Mutations in a minibinder designed against a WXG100 family protein

The target is a WXG100 family type VII secretion target from Bacillota, or possibly one domain of that protein.

Target sequence: MAVKASPEAIREMKKDISDTIKDIERISNGIRTGMSASAGWDDAQAAQFNMLMQQIARLTATPIDTLRAALPKLEKLAQSLDQYNSVKF

Starting binder sequence (69 residues): MVEELKSVVEELKEALDKLIDFLENSDDKRKKKNKAISKFVNSIIKALPKVIKKISKQFKSKDLKSLDD

A model of the two together, with the target as the first chain:
Amino acid sequence: MAVKASPEAIREMKKDISDTIKDIERISNGIRTGMSASAGWDDAQAAQFNMLMQQIARLTATPIDTLRAALPKLEKLAQSLDQYNSVKF
Amino acid sequence: MVEELKSVVEELKEALDKLIDFLENSDDKRKKKNKAISKFVNSIIKALPKVIKKISKQFKSKDLKSLDD
Repeated sequence: MAVKASPEAIREMKKDISDTIKDIERISNGIRTGMSASAGWDDAQAAQFNMLMQQIARLTATPIDTLRAALPKLEKLAQSLDQYNSVKF
Repeated sequence: MVEELKSVVEELKEALDKLIDFLENSDDKRKKKNKAISKFVNSIIKALPKVIKKISKQFKSKDLKSLDD
């Protein structure tokens, strides 16, 4: 009997992913705030900083979309496992 | 999905290295004039590795790999 996934384990993974999304969002929001704070910079190094911040902001946005897309798929899997378990033999 | 997360993690690690280099190579004049920016850059350097670790943990999960299949 090799039952590796349970509805409970799948929903725990959903929660972990949701928490990860929130942590990524905090960084993205912080970057946006920091870039606003650099608006008063007066030299060419400010441009380099802003480009690096934009690169990091873009890179953090990609996993948010990917992880969010996984959440409904995991819920559907958990619901399928619930239905299988309700058919007890 | 797992392949996308792996790619992003590698790029985030490279971007983190570039950010550390930027902070280390910034002259002292810039750091003194822009204390808020220096404080902000340090906060990202502390937070970004934790996020990278969490994303890496997600794509190593056996259940997430099953969704790709």

The site is a long, largely nonpolar surface formed by the target's helices and the loop bearing W41 and D43. In the starting design, binder helix 1 runs along target residues from F49 to T66, helix 2 extends from target W41 toward I17, and helix 3 lies near target I10, M13 and L74. All structures and outcomes described here are model predictions, unverified by experiment. Mutations always refer to the binder, and each mutant is built from, and compared with, the best design so far.

Mutant 1. In the starting binder, E11 touches target L59, F40 lies against target G30, I31, G34, F49 and M53, and L64 meets target M13. For binding the target, E11->S/F40->W/L64->V is predicted to be detrimental. S11 still reaches L59. W40 hydrogen-bonds to the G30 backbone but loses F49, while V64 leaves M13 and only grazes target L74. The new hydrogen bond may not repay the lost nonpolar contact. The starting design is retained.

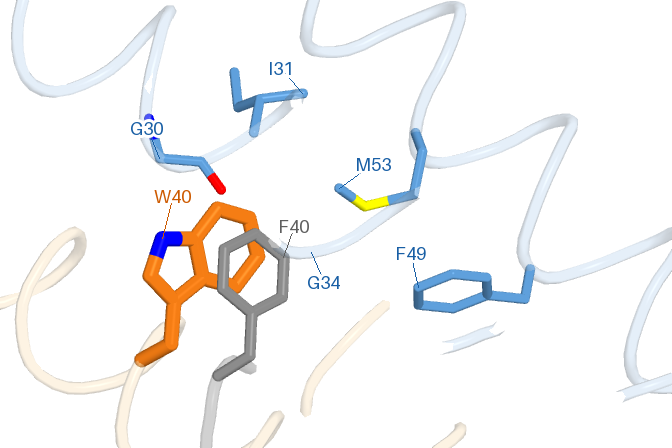
F40->W near target G30, I31, G34, F49 and M53, with the old side chain in gray, the new one in orange and target residues in blue. Dashes in these pictures mark polar contacts in a single prediction; a bond that most other predictions lack is treated as absent in the text.

Mutant 2. Binder A47 touches target I27, Q58 contacts target I17 and L67 and hydrogen-bonds to T20, and D63 sits against target I10 and M13. Judged against the starting design, A47->L/Q58->I/D63->I confers improved predicted binding. L47 stays on I27, I58 exchanges the hydrogen bond for packing against T20 while keeping I17 and L67, and I63 meets target A5, A9 and I10. Isoleucine probably suits these nonpolar surroundings better than an amide or a carboxylate, which is costly to strip of water. All three mutations are carried forward.

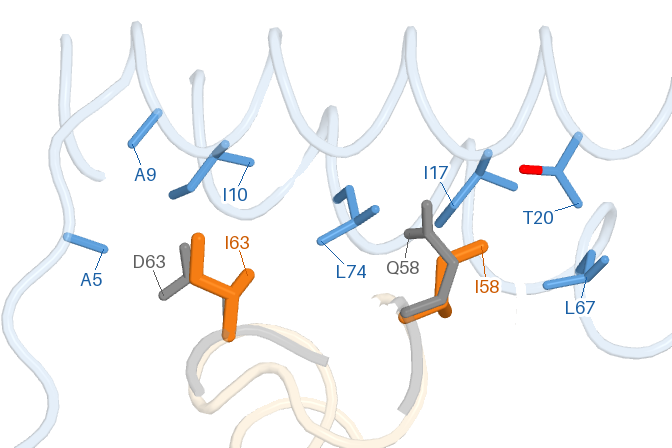
Q58->I and D63->I among target A5, A9, I10, I17, T20 and L67.

Mutant 3. Binder E11 contacts target L59, I58 rests on target I17, T20 and L67, and binder L67 lies against target K73 and L74. With E11->I/I58->L/L67->M, modelled binding deteriorates relative to mutant 2. I11 and M67 keep their predecessors' partners, but L58 turns toward target M13, holding I17 and giving up T20 and L67. Because leucine and isoleucine are equal in size, this suggests that branching matters at position 58. The mutant is discarded.

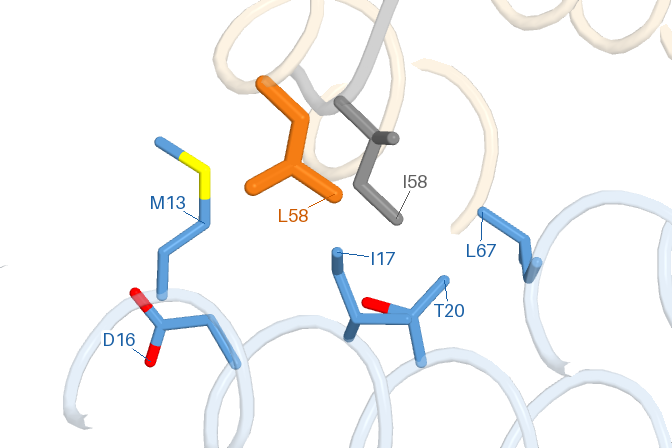
I58->L beside target M13, I17, T20 and L67.

Mutant 4. Binder K33 has no persistent partner, N34 contacts and hydrogen-bonds to target W41, and L64 now only brushes target A70. When K33->R/N34->S/L64->F is introduced into the best design so far, predicted binding improves. R33 lies against W41 and forms a salt bridge with target D43, whereas S34 makes no lasting contact. F64 reaches both target I17 and A70. The ring plausibly fills space that leucine leaves open, and arginine may compensate for the loss of N34. All three mutations are kept.

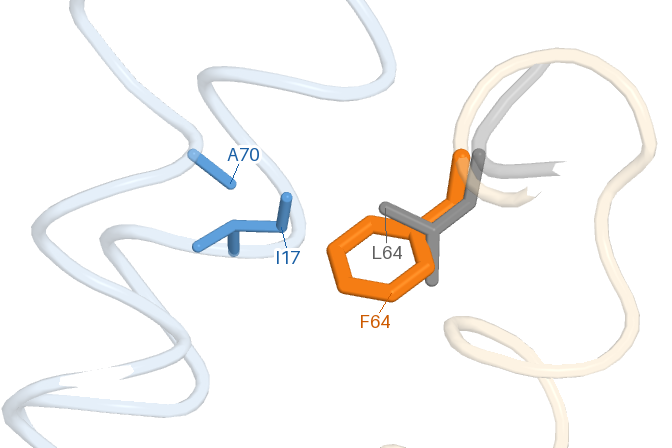
L64->F with target I17 and A70.

Mutant 5. Binder V41 touches target F49, I44 contacts target I31 and M53, and K54 forms a salt bridge with target D23. V41->I/I44->V/K54->F makes computed binding weaker. I41 remains on F49, the shorter V44 keeps I31 but loses M53, and F54 rests on target T20 with no charge to offer D23. Loss of the ion pair and thinner packing at position 44 are both plausible causes. Mutant 4 remains the best design so far.

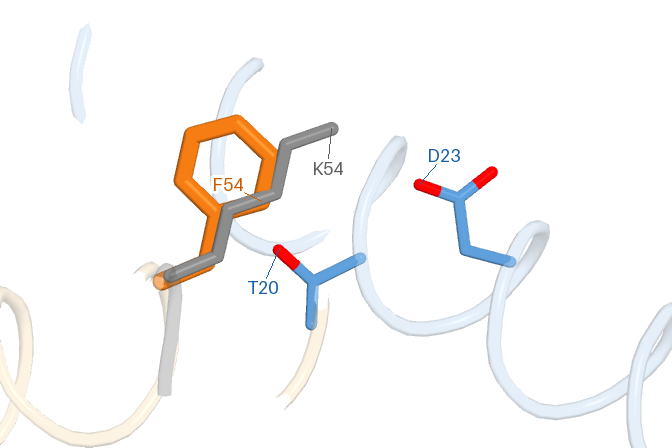
K54->F near target T20 and D23.

Mutant 6. Binder L5 contacts target P63, T66 and L67, L19 contacts target M53 and I56, and binder L67 meets target A70, K73 and L74. If L5->F/L19->K/L67->R is introduced, binding is expected to weaken greatly. The binder shifts on the target: F5 moves to target L59 and T60, K19 reaches target W41 and pairs with D43, and binder M1 loses its partners. R67 keeps its neighbours but brings a positive charge close to K73. Charging two nonpolar contact positions and enlarging a third probably disrupts the original fit. The mutations are dropped.

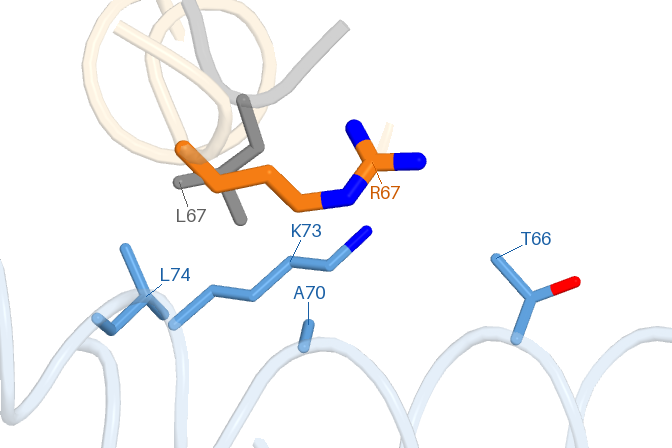
L67->R beside target A70, K73 and L74.

Mutant 7. Binder L12 touches target L59 and T60, and I37 touches target W41 and F49. As far as predicted binding goes, L12->F/I37->L is beneficial. F12 keeps both partners and extends to target P63, while L37 contacts the same aromatic residues as before. Elsewhere, binder M1 reaches target K73 and binder K50 pairs with target D23. A phenyl ring packs well against proline, which may explain the gain, although leucine's greater helix propensity could also help at position 37. Both mutations are carried forward.

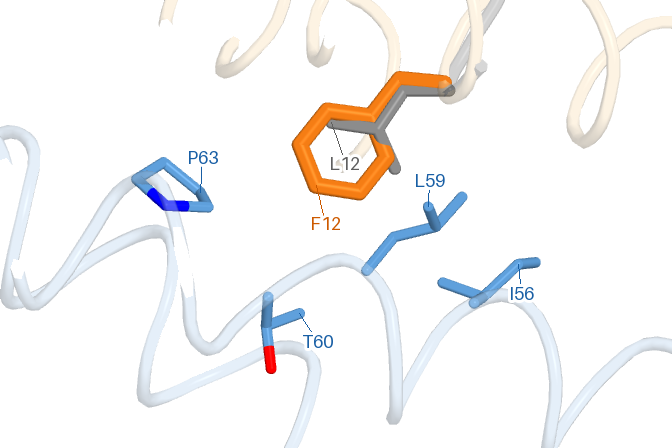
L12->F near target I56, L59, T60 and P63.

Mutant 8. Binder M1 spreads across target T66, A69, A70 and K73, whereas L48 lies at the fringe of target I27 and I56. Compared with mutant 7, M1->T/L48->S confers greatly diminished binding in the model. Neither new residue holds a contact, and helix 1 loses other interactions, including the hydrogen bond from binder E4 to target T66 and the contact of F12 with target P63. Methionine may anchor this end of the helix, and serine at position 48 could also loosen the binder's own core. Neither mutation is kept.

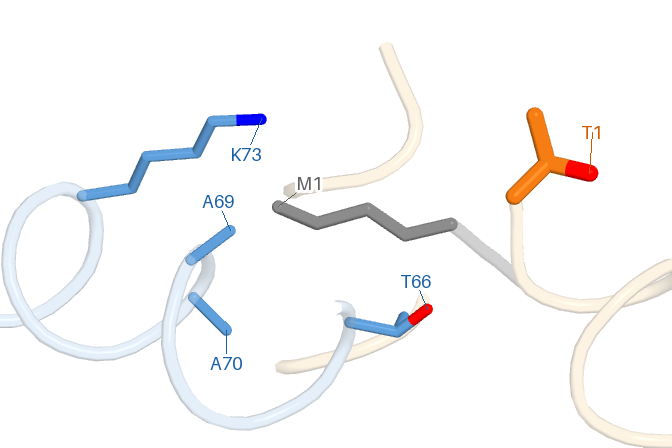
M1->T near target T66, A69, A70 and K73.

Mutant 9. Binder F12 contacts target L59, T60 and P63, K18 touches target L52, and I44 meets target I27 and I31. With F12->Y/K18->E/I44->L, predicted binding falls below that of the best design so far. Y12 stays on L59 and hydrogen-bonds to its backbone but loses T60 and P63. E18 remains on L52, and L44 exchanges its partners for target M53. Accommodating the hydroxyl may pull the ring out of its better packing position. Mutant 7 is retained.

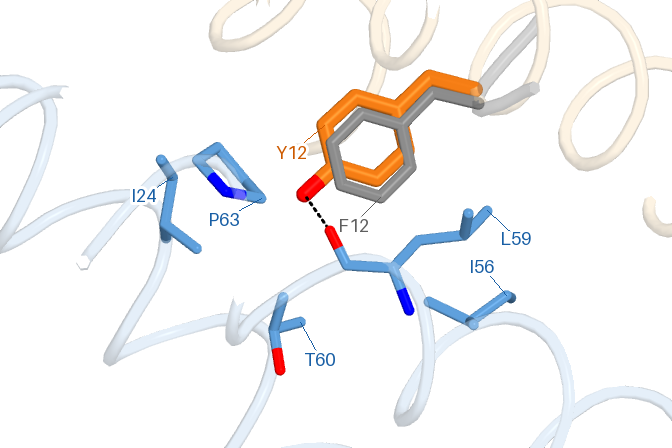
F12->Y beside target L59, T60 and P63.

Mutant 10. Binder F22 lies against target Q45, Q48 and F49, I44 against target I27 and I31, and I63 against target A5, A9, I10 and M13. When F22->Q/I44->F/I63->V is introduced, modelled binding declines sharply. Q22 only skims Q45 and Q48, V63 retains just I10, and F44 adds target G30 and I56. The binder also changes position, with M1 leaving target A69, A70 and K73. A bulky ring mid-interface may displace the helices while the other two mutations weaken their hold at either end. The mutant is discarded.

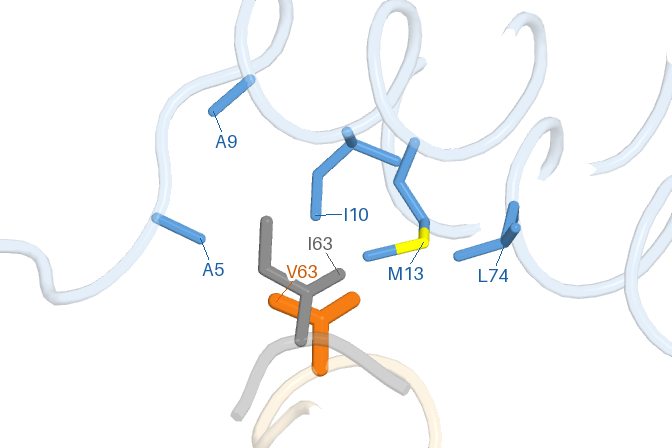
I63->V near target A5, A9, I10 and M13.

Mutant 11. Binder V2 has no stable contact, E11 touches target L59, and S26 is marginally within reach of target Q45. V2->T/E11->D/S26->A makes predicted binding stronger. The contacts at these positions are essentially unchanged and do not explain the result. Elsewhere, binder S34 gains a hydrogen bond to Q45, L37 also reaches Q45, and L19 moves from target M53 to I56, so the effect may be indirect. All three mutations are carried forward.

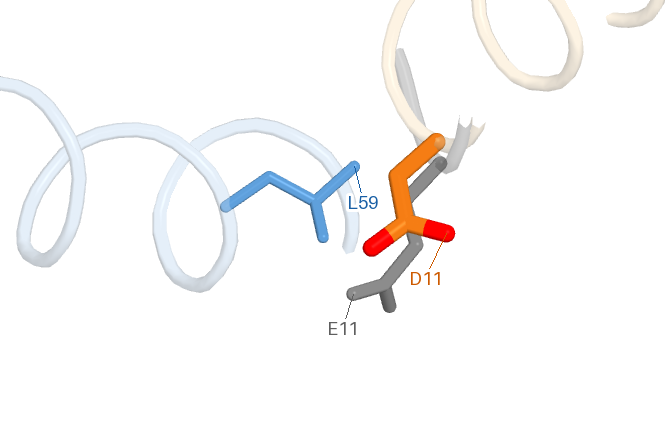
E11->D next to target L59.

Mutant 12. Binder E4 hydrogen-bonds to target T66, F40 now contacts target T33, G34, A37 and F49, and I63 covers target A5, A9, I10 and M13. Introducing E4->T/F40->W/I63->V is expected to weaken binding substantially. T4 loses the hydrogen bond and only grazes target T62, and V63 again keeps just I10. W40 bonds to the target G30 backbone, as in mutant 1, this time retaining F49. Valine appears too short for its patch, and the lost bond to T66 may loosen helix 1. Mutant 11 remains the best design so far.

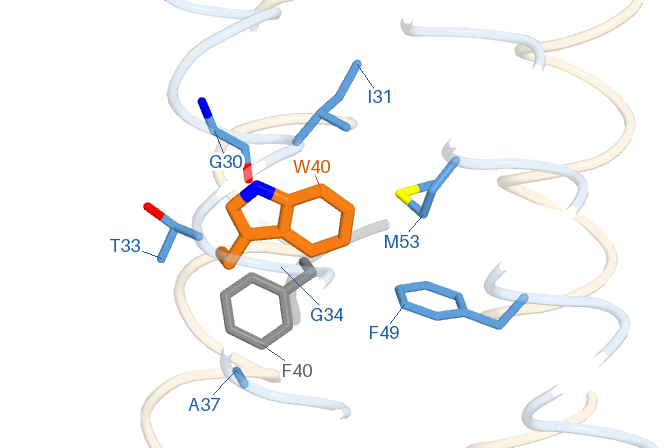
F40->W among target G30, I31, T33, G34, A37, F49 and M53.

Mutant 13. Binder M1 contacts target T66, A69 and A70, L5 contacts target P63, T66 and L67, and binder L67 contacts target A70, K73 and L74. For binding the target, M1->A/L5->W/L67->A is predicted to be strongly detrimental. A1 makes only a glancing contact with T66, W5 keeps P63 alone, and A67 keeps L74 alone. Binder V8 and F12 also lose P63. The alanines probably leave this region underfilled, while tryptophan may be too large to sit where leucine does. None is kept.

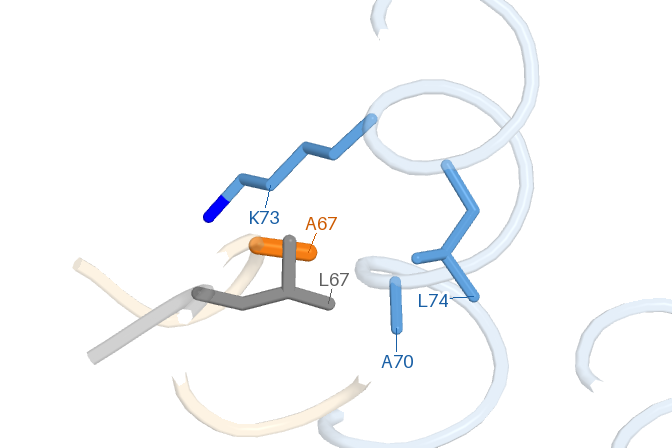
L67->A near target A70, K73 and L74.

Mutant 14. Binder R33 lies against target W41, K54 touches target T20 and pairs with D23, and S66 is at the edge of target V3 and L77. Judged against the best design so far, R33->Q/K54->R/S66->A confers much weaker computed binding. Q33 and A66 have no lasting contacts, and R54 leaves T20 to form salt bridges with target D19 and D23. Binder S34 and L37 both lose target Q45. The added ion pair, probably exposed to water, seems not to offset the weakened hold around W41 and Q45. The mutations are dropped.

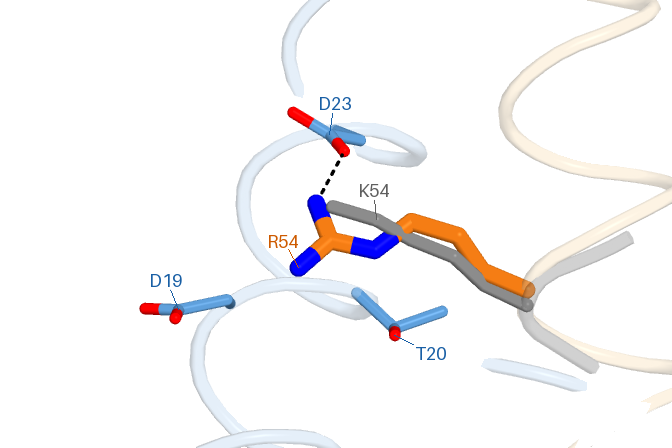
K54->R beside target D19, T20 and D23.

Mutant 15. Binder M1 rests on target T66, A69 and A70, K18 on target L52, and R33 on target W41. With M1->Y/K18->Y/R33->F, predicted binding deteriorates relative to mutant 11. Each aromatic residue keeps the earlier partners, and Y1 adds target K73, so their own contacts do not account for the decline. Nearby changes may contribute: binder L19 leaves target I56 for F49, L52 and M53, and S34 loses its hydrogen bond to target Q45. The mutant is discarded.

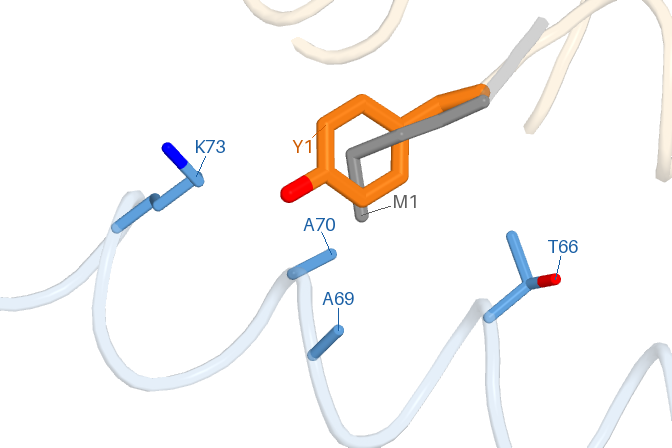
M1->Y with target T66, A69, A70 and K73.

Mutant 16. Binder L19 contacts target I56, K62 brushes target V3, and F64 spans target I17 and A70. When L19->I/K62->M/F64->L is introduced, predicted binding declines steeply. I19 stays on I56, M62 has no persistent partner, and L64 loses I17 and scarcely reaches A70. Binder L5 and V8 also lose target P63 and T62, respectively. The result mirrors mutant 4 and supports a role for the ring at position 64, although neither mutant isolates it. These mutations are not kept.

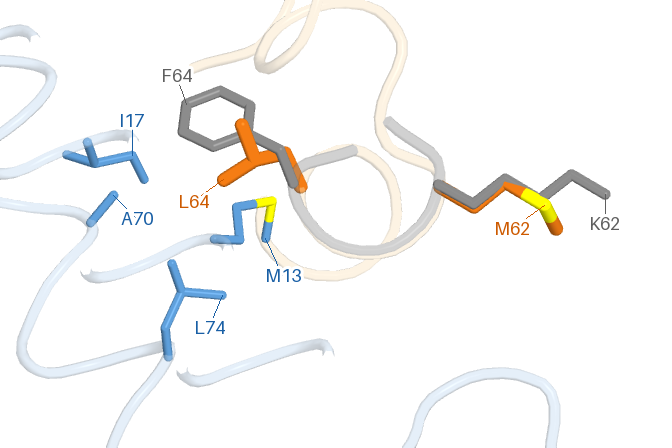
F64->L and K62->M near target M13, I17, A70 and L74.

The best design overall is mutant 11, which carries V2->T/E11->D/L12->F/S26->A/K33->R/N34->S/I37->L/A47->L/Q58->I/D63->I/L64->F. It is predicted to bind far better than the starting design, with a confidently modelled interface.

Final binder sequence: MTEELKSVVEDFKEALDKLIDFLENADDKRKKRSKALSKFVNSIIKLLPKVIKKISKIFKSKIFKSLDD

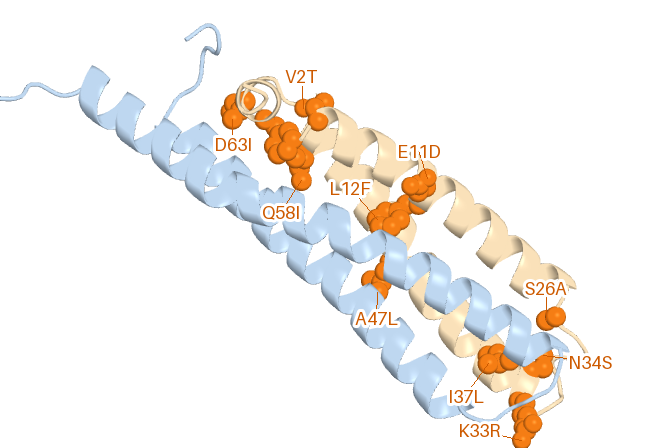
The final complex, with the target in pale blue, the binder in pale orange and side chains that differ from the start as orange spheres.

Because every mutant changes several positions, preferences at individual positions are inferences. The predictions favor well-fitted nonpolar side chains along the whole site. At one end, these are binder I58 against target I17, T20 and L67, I63 against target A5, A9, I10 and M13, F64 between target I17 and A70, and binder L67 against target A70, K73 and L74. Binder M1, L5 and F12 cover the target from L59 to A70. Farther along, binder F22, L37 and F40 surround target F49, while I44 and L47 meet target M53 and I27. Favored polar contacts pair binder E4 with target T66, S34 with target Q45, and K50 and K54 with target D23, with binder R33 lying against target W41.

The predictions disfavor shortening binder residues 1, 63, 64 or 67, placing large aromatics at 5 or 44, and putting positive charge at 19 or 67. Even close substitutes, such as tyrosine at 12, tryptophan at 40, leucine at 58 and valine or leucine at 44, appear only in mutants with weaker predicted binding. Overall, the model favors preserving the nonpolar fit over adding a hydrogen bond or salt bridge at its expense.